Target, an EndoU domain-containing protein from Bacilli: MINMRRSSAVVGSFPNGVRVGNIPNHKNKAKRSGEGQAWFPKEWTAEDIKKSGEYVANLPKNRVKGDGEWMFGNYNNVRVGVIKNDGQIGTITPDNSRQP

Starting nanobody, numbered sequentially: QVQLVESGGGLVQAGGSLKVSCAASGRLSDYARVAWFRQAPGKEREFVSGIYWGGVTLYADSVKGRFTISRDNTKNTVSLQMDSLKPEDTAVYYCAAREFPSGSKYQGDYKTYWGQGTQVTVSS

Folding the sequences together gives this model.
Amino acid sequence: MINMRRSSAVVGSFPNGVRVGNIPNHKNKAKRSGEGQAWFPKEWTAEDIKKSGEYVANLPKNRVKGDGEWMFGNYNNVRVGVIKNDGQIGTITPDNSRQP
Amino acid sequence: QVQLVESGGGLVQAGGSLKVSCAASGRLSDYARVAWFRQAPGKEREFVSGIYWGGVTLYADSVKGRFTISRDNTKNTVSLQMDSLKPEDTAVYYCAAREFPSGSKYQGDYKTYWGQGTQVTVSS
């Protein structure tokens, strides 16, 4: 039996709508409790998220960073973190500790 | 590396108030986030409140409206004022400071430093 409906617990929201919380059965211990998990504002679409990642990855300060390194930048009032794998964007997530 | 020391815990009756404080060996305003967590016996440590970059504060729903987090940069402390305390608030309260990420690792986790904890006991 696979439970595909995972409970999540939002524990707070930054003023810009970024939410933080946890997913109790997450593989990553840092996200199982507390506020290690972040979500983009509810009104952001998948296209907004994709555009934010492309924008941040192409900022001059980030172009010198390699695979596996965090790239940060602000897009539409959200601080967005990006990680590349094999030269491609692999992770796009809001910063869970710093927002405008 | 910062060292964190909590103080101000104790025994208080339900409905009462208590203030816990966190002192640090390093400048707390240099951290991405400073927060209070609590752990009751047999339970996992849970988020209570945090103060984030730029002064934004967050509260767990269970304490919202009753607890107030504040930072005093002159004294280099972060405090949690706890009002209208309930027996279910009984726990060891921990101060935790989260660094900004290194930027060089796939894991991307922010390193967190923890204090030793201070016991808060709320009697019915």
């Amino acid at each position: 039996m696979i439970n595909m409906r995972r409970s999540s617990a939002v524990v707070g929201s930054f003023p810009n709508g970024v939410r933080v919380g946890n997913i109790p059965n997450h593989k990553n211990k840092a996200k199982r409790s507390g506020e290690g998990q972040a979500w983009f504002p509810k009104e952001w679409t998948a296209e907004d998220i994709k555009k934010s990642g492309e924008y941040v990855a192409n900022l001059p300060k980030n172009r010198v960073k390699g695979d596996g390194e965090w790239m940060f930048g602000n897009y539409n009032n959200v601080r967005v973190g990006v990680i590349k794998n094999d030269g491609q964007i692999g992770t796009i997530t809001p910063d869970n500790s710093r927002q405008p | 590396q910062v060292q964190l020391v909590e103080s101000g815990g104790g025994l208080v009756q339900a409905g009462g108030s208590l203030k816990v404080s966190c002192a640090a060996s390093g400048r707390l305003s240099d951290y991405a986030r400073v927060a209070w967590f609590r752990q009751a016996p047999g339970k996992e440590r849970e988020f209570v409140s945090g103060i984030y970059w730029g002064g934004v504060t967050l509260y767990a729903d269970s304490v919202k409206g009753r607890f107030t987090i504040s930072r005093d940069n002159t004294k280099n402390t972060v405090s949690l004022q706890m009002d209208s305390l309930k027996p279910e608030d009984t726990a060891v309260y921990y101060c935790a400071a989260r660094e900004f990420p290194s930027g060089s690792k796939y894991q991307g986790d922010y390193k967190t430093y923890w204090g030793q904890g201070t016991q808060v006991t709320v009697s019915s």

The site includes the target's Val10–Phe14 strand, residues Asn28–Gly36, a patch around Trp70 and Phe72, and the Asn96–Arg98 loop. All structures and binding effects here are predicted by computation, not measured. Each mutant alters the template, the best binder so far.

## Mutant 1

Q: Pro101 rests on target Phe72, while Lys105 grazes target Gly68 and Trp70. What does P101V+K105Y do?

A: It is expected to hurt badly. No reliable binding pose emerges, and neither mutation can be blamed individually.

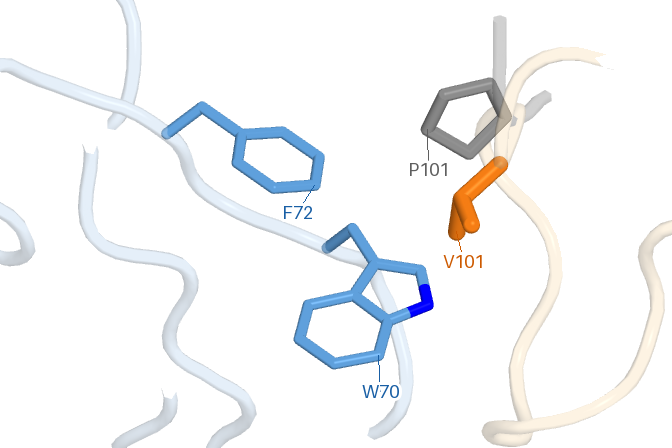
P101V near target Trp70 and Phe72, with the old side chain gray, the new orange and target residues blue. In every panel, a dashed line is a polar contact in that particular model; some don't hold up in repeat predictions, and the text doesn't count them.

## Mutant 2

Q: Gly103 has no steady partner, and Asp109 lies against target Ala30. How does G103V+D109F fare?

A: It comes out far behind in the prediction, with uncertain placement. Added bulk at either position may disturb CDR3.

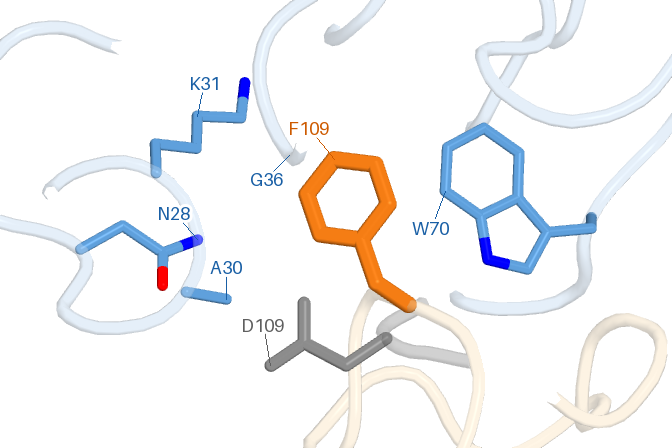
D109F near target Asn28, Ala30 and Trp70.

## Mutant 3

Q: Arg33 forms a salt bridge with target Glu35. Tyr106 touches target Gly68 and Ile83, bonding to Gly68 backbone to backbone. What about R33G+Y106F?

A: A large predicted setback follows, without a dependable pose. Losing the charge pair is a plausible cause, though the tyrosine hydroxyl disappears too.

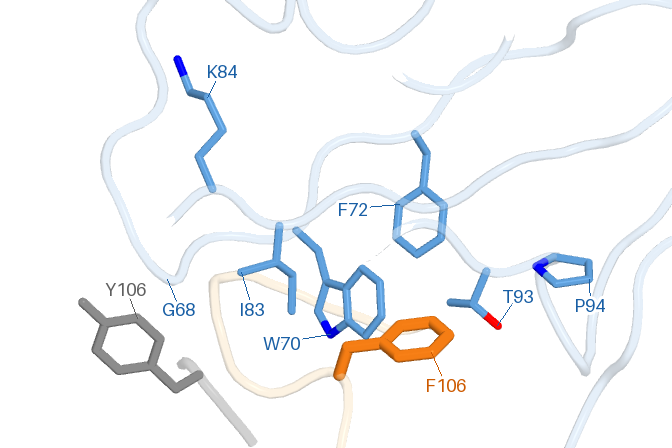
Y106F overlaid on the earlier pose, near target Gly68, Trp70 and Ile83.

## Mutant 4

Q: Tyr52 touches target Phe14 and Ser97 and hydrogen-bonds to Glu35, while Lys105 makes only glancing contact. What happens with Y52L+K105Y?

A: The pair is expected to help greatly and becomes the template. Leu52 nestles against all three target residues without the hydrogen bond. Tyr105 meets target Ile83 and forms a backbone bond with Gly68. Better nonpolar packing may explain the gain, but the credit cannot be divided.

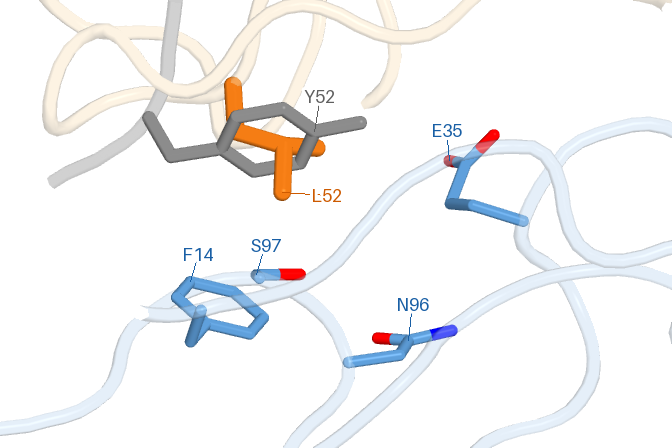
Y52L among target Phe14, Glu35, Asn96 and Ser97.

## Mutant 5

Q: Phe100 lies on target Ser97 and Arg98, Pro101 lies on target Trp70 and Phe72, and Ser102 has no steady partner. How does F100Y+P101V+S102E compare?

A: It falls far behind in the prediction. The pose shifts: Tyr100 hydrogen-bonds to target Asp95, Val101 loses steady contact, and Glu102 pairs with target Arg79. The new polar bonds apparently cannot offset the lost packing.

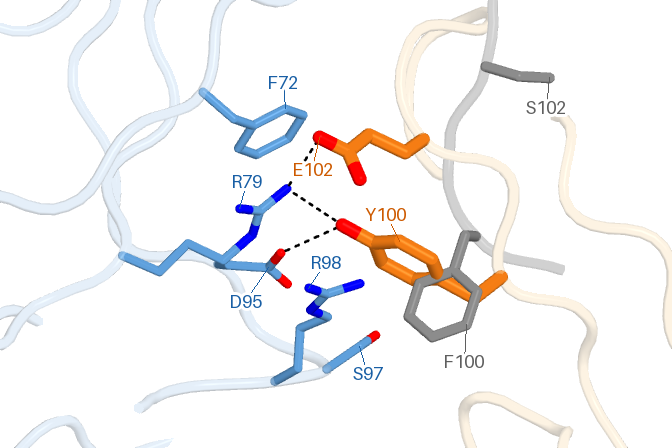
F100Y and S102E near target Phe72, Arg79, Asp95 and Arg98.

## Mutant 6

Q: Tyr59 shares a backbone hydrogen bond with target Val11. Pro101 still touches the target's aromatic pair, and Ser102 is free. What does Y59F+P101V+S102E do?

A: It comes out ahead in the prediction and is carried forward. Phe59 keeps the backbone bond, and Val101 stays on target Trp70 and Phe72. Glu102 touches target Phe72 and forms salt bridges with Arg79 and Arg98. An acid plausibly suits this basic patch, though no mutation is tested alone.

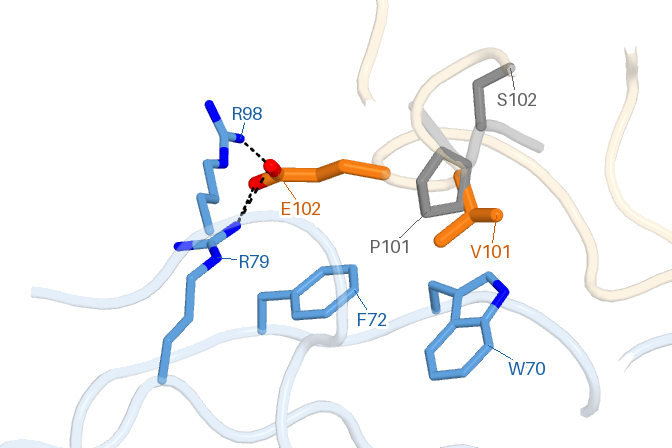
P101V and S102E beside target Trp70, Phe72, Arg79 and Arg98.

## Mutant 7

Q: Val56 touches target Phe14, and Ser104 bonds to target Trp70 through the backbone. Tyr106 touches that tryptophan and hydrogen-bonds to target Asn28 and Gly68. What about V56F+S104I+Y106R?

A: These are expected to hurt severely, leaving no credible pose. Crowding or the loss of the aromatic ring at 106 could be responsible.

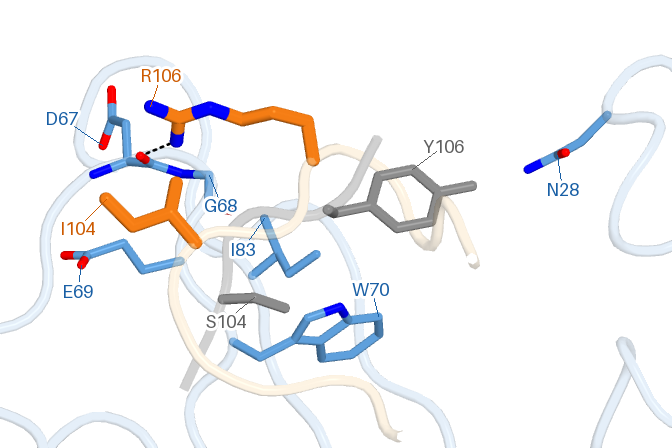
Y106R and S104I near target Asn28, Gly68 and Trp70.

## Mutant 8

Q: Phe100 sits against target Ser97 and Arg98. What does F100Y do alone?

A: The prediction puts it far behind. Tyr100 only brushes target Arg79 and Arg98, and Val101 leaves target Trp70 and Phe72. One hydroxyl seems enough to unseat the neighboring residue, which may also explain mutant 5.

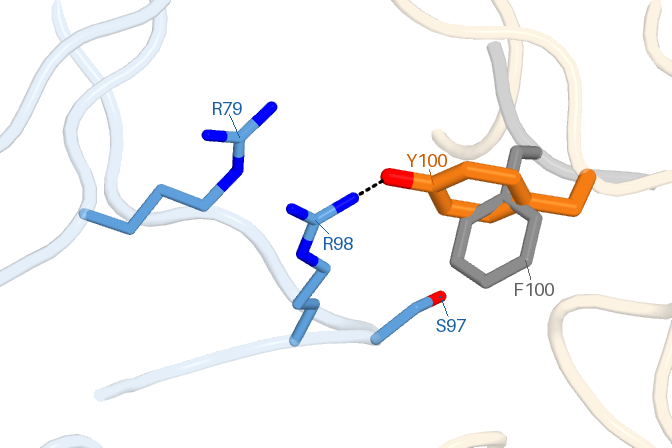
F100Y near target Arg79, Ser97 and Arg98.

## Mutant 9

Q: Asp109 now lies against target Lys29. How does D109Y fare?

A: It is expected to hurt heavily, and no convincing pose is found. As with phenylalanine in mutant 2, a large ring may fit poorly where a small acid complements the lysine.

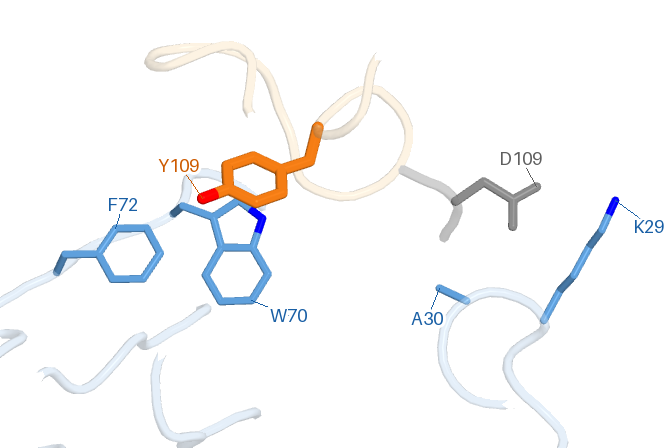
D109Y overlaid on the earlier pose, near target Lys29, Ala30 and Trp70.

## Mutant 10

Q: Thr57 skims target Val11 and Gly12. The binder's Arg98 pairs with target Glu35 and hydrogen-bonds to Asn96 and Ser97. Tyr106 contacts target Asn28, Gly68 and Trp70. What follows from T57V+R98E+Y106I?

A: The mutant trails badly in the prediction, with its position unresolved. Placing an acid opposite target Glu35 probably causes repulsion, although the other mutations may contribute.

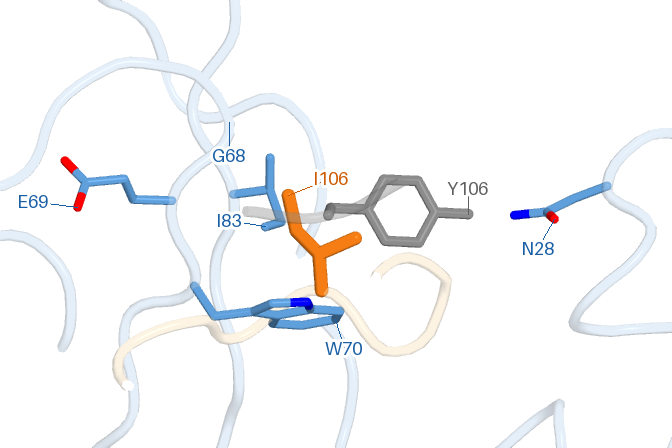
Y106I overlaid on the earlier pose, near target Asn28, Gly68 and Trp70.

## Mutant 11

Q: Phe100 covers target Ser97 and Arg98, and Tyr105 rests on target Gly68 and Glu69. What does F100M+Y105F do?

A: It comes out far behind, with no trustworthy predicted pose. Either the ring at 100 or the hydroxyl at 105 may be needed.

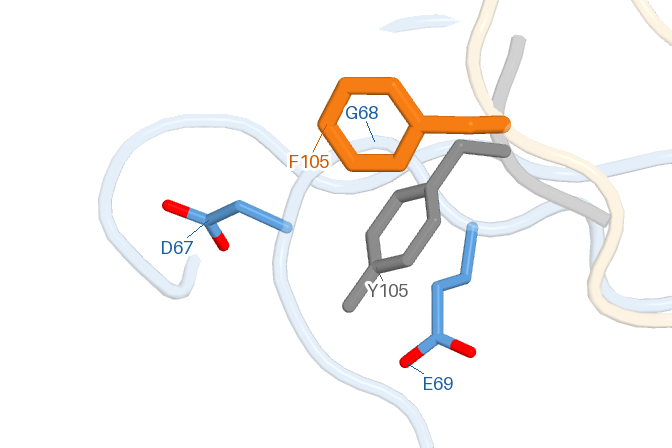
Y105F beside target Asp67, Gly68 and Glu69.

## Mutant 12

Q: Thr112 has no steady contact with the target. What does T112N change?

A: It is expected to help and joins the template. Asn112 is equally out of contact. Elsewhere, Tyr106 gains target Ile83, while Gly108 loses a backbone bond to target Ala30. These contacts do not clearly explain the improvement.

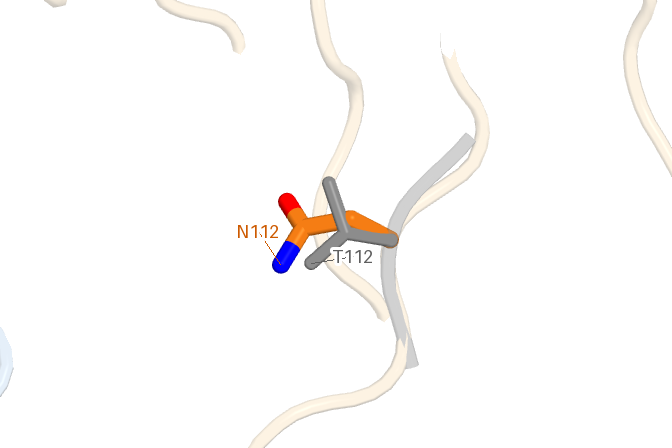
T112N, with no target residue close enough to draw.

## Mutant 13

Q: Phe100 still lies on target Ser97 and Arg98. How does F100Y behave in this template?

A: It is expected to hurt greatly again. Tyr100 hydrogen-bonds to target Asp95, but Val101 loses target Trp70 and Phe72, and Glu102 loses its bridge to target Arg98. Once more, the hydroxyl appears to dislodge this stretch of CDR3.

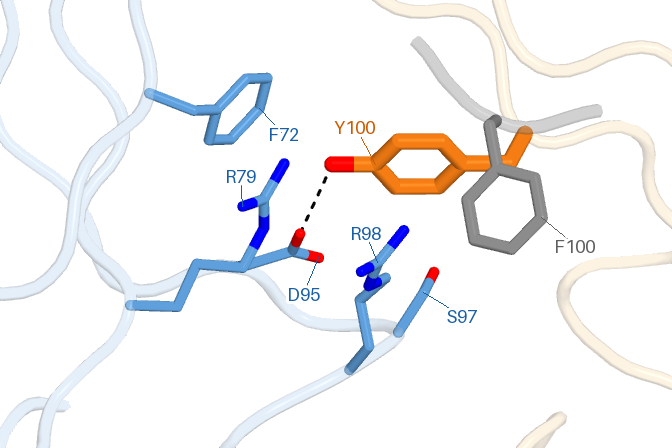
F100Y near target Asp95, Ser97 and Arg98.

## Mutant 14

Q: Leu58 touches target Val11, Gly12 and Glu35, Phe59 bonds to the target's Val11 backbone, and Gly108 grazes target Asn28–Ala30. What about L58F+F59N+G108S?

A: The prediction leaves it far behind, without a settled pose. The fit along the target's strand may be disrupted, but the cause is not isolated.

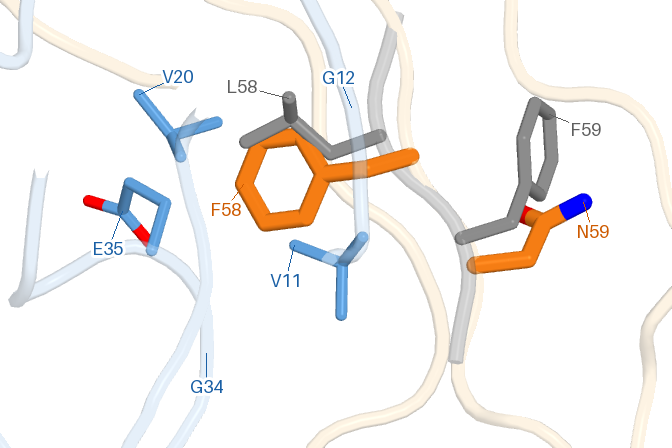
L58F and F59N near target Val11, Gly12 and Glu35.

## Mutant 15

Q: Ser104 makes a backbone bond with target Trp70, and Gly108 lightly touches target Asn28–Ala30. How does S104V+G108S compare?

A: It is expected to hurt substantially. Ser108 gains a backbone bond to target Ala30, but Val104 loses its own, and Tyr106 leaves target Ile83. Branching at 104, also present in mutant 7, may distort the loop.

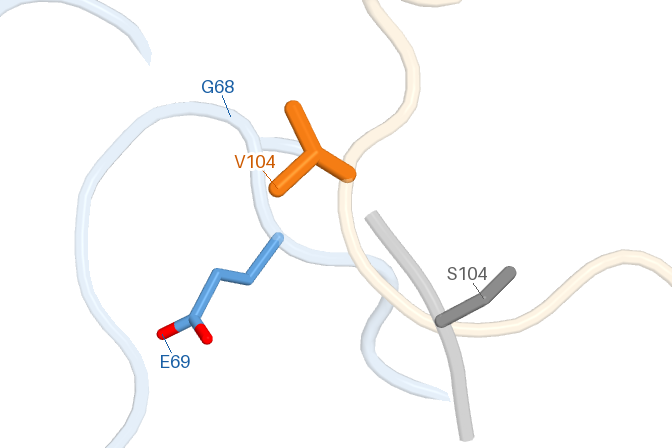
S104V near target Gly68 and Glu69, with the old binder overlaid on the new pose.

## Mutant 16

Q: Tyr110 lies on target Ala30 and Gly36, hydrogen-bonding to Asn96 and the Gly36 backbone. What does Y110V do?

A: It comes out behind in the prediction. Val110 only skims target Ala30, and Asp109 loses a salt bridge with target Lys29. Valine presumably lacks the reach and polar tip to replace tyrosine.

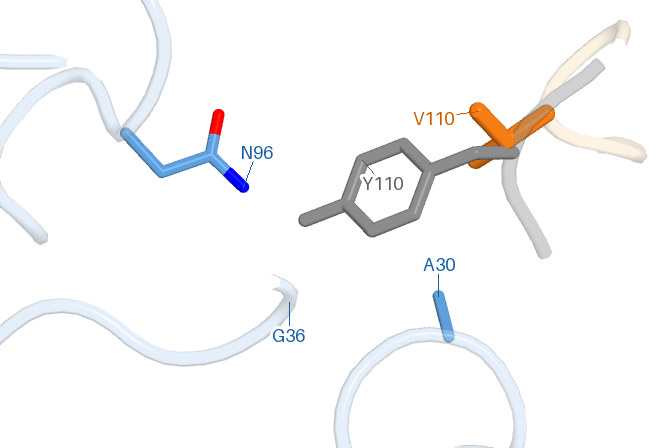
Y110V near target Ala30, Gly36 and Asn96.

## Mutant 17

Q: Gly108 makes only passing contact with target Asn28–Ala30. What happens with G108N?

A: The prediction is essentially unchanged, so the template stays. Asn108 forms backbone bonds with target Lys29 and Ala30, showing that extra bonds need not bring a gain.

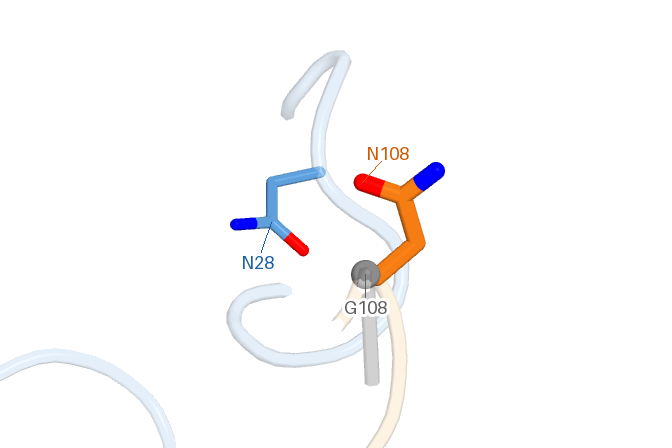
G108N beside target Asn28.

## What this target favors

The best design is mutant 12, carrying Y52L+Y59F+P101V+S102E+K105Y+T112N. It comes out far ahead of the start in the prediction, with a confidently modelled interface.

Final sequence: QVQLVESGGGLVQAGGSLKVSCAASGRLSDYARVAWFRQAPGKEREFVSGILWGGVTLFADSVKGRFTISRDNTKNTVSLQMDSLKPEDTAVYYCAAREFVEGSYYQGDYKNYWGQGTQVTVSS

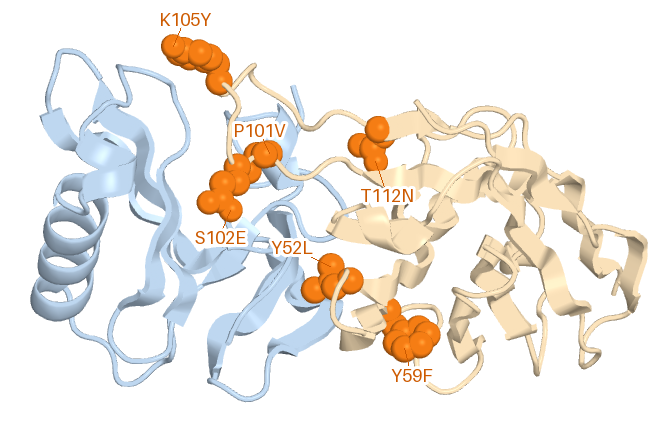
The final complex, with the target pale blue, the binder pale orange and changed side chains as orange spheres.

The predictions favor complementary charges: binder Arg33 and Arg98 at target Glu35, binder Glu102 at target Arg79 and Arg98, and binder Asp109 at target Lys29. They also favor aliphatic side chains at 52, 56 and 58 against target Val11 and Phe14, and a compact nonpolar residue at 101 on target Trp70 and Phe72.

The preferred CDR3 keeps phenylalanine at 100, serine at 104, and tyrosines at 105, 106 and 110, which combine packing with hydrogen bonds. Single mutations argue most clearly against tyrosine at 100 or 109 and valine at 110. Combined mutations suggest, less certainly, avoiding branching at 104, loss of Tyr106, or removal of either arginine facing target Glu35.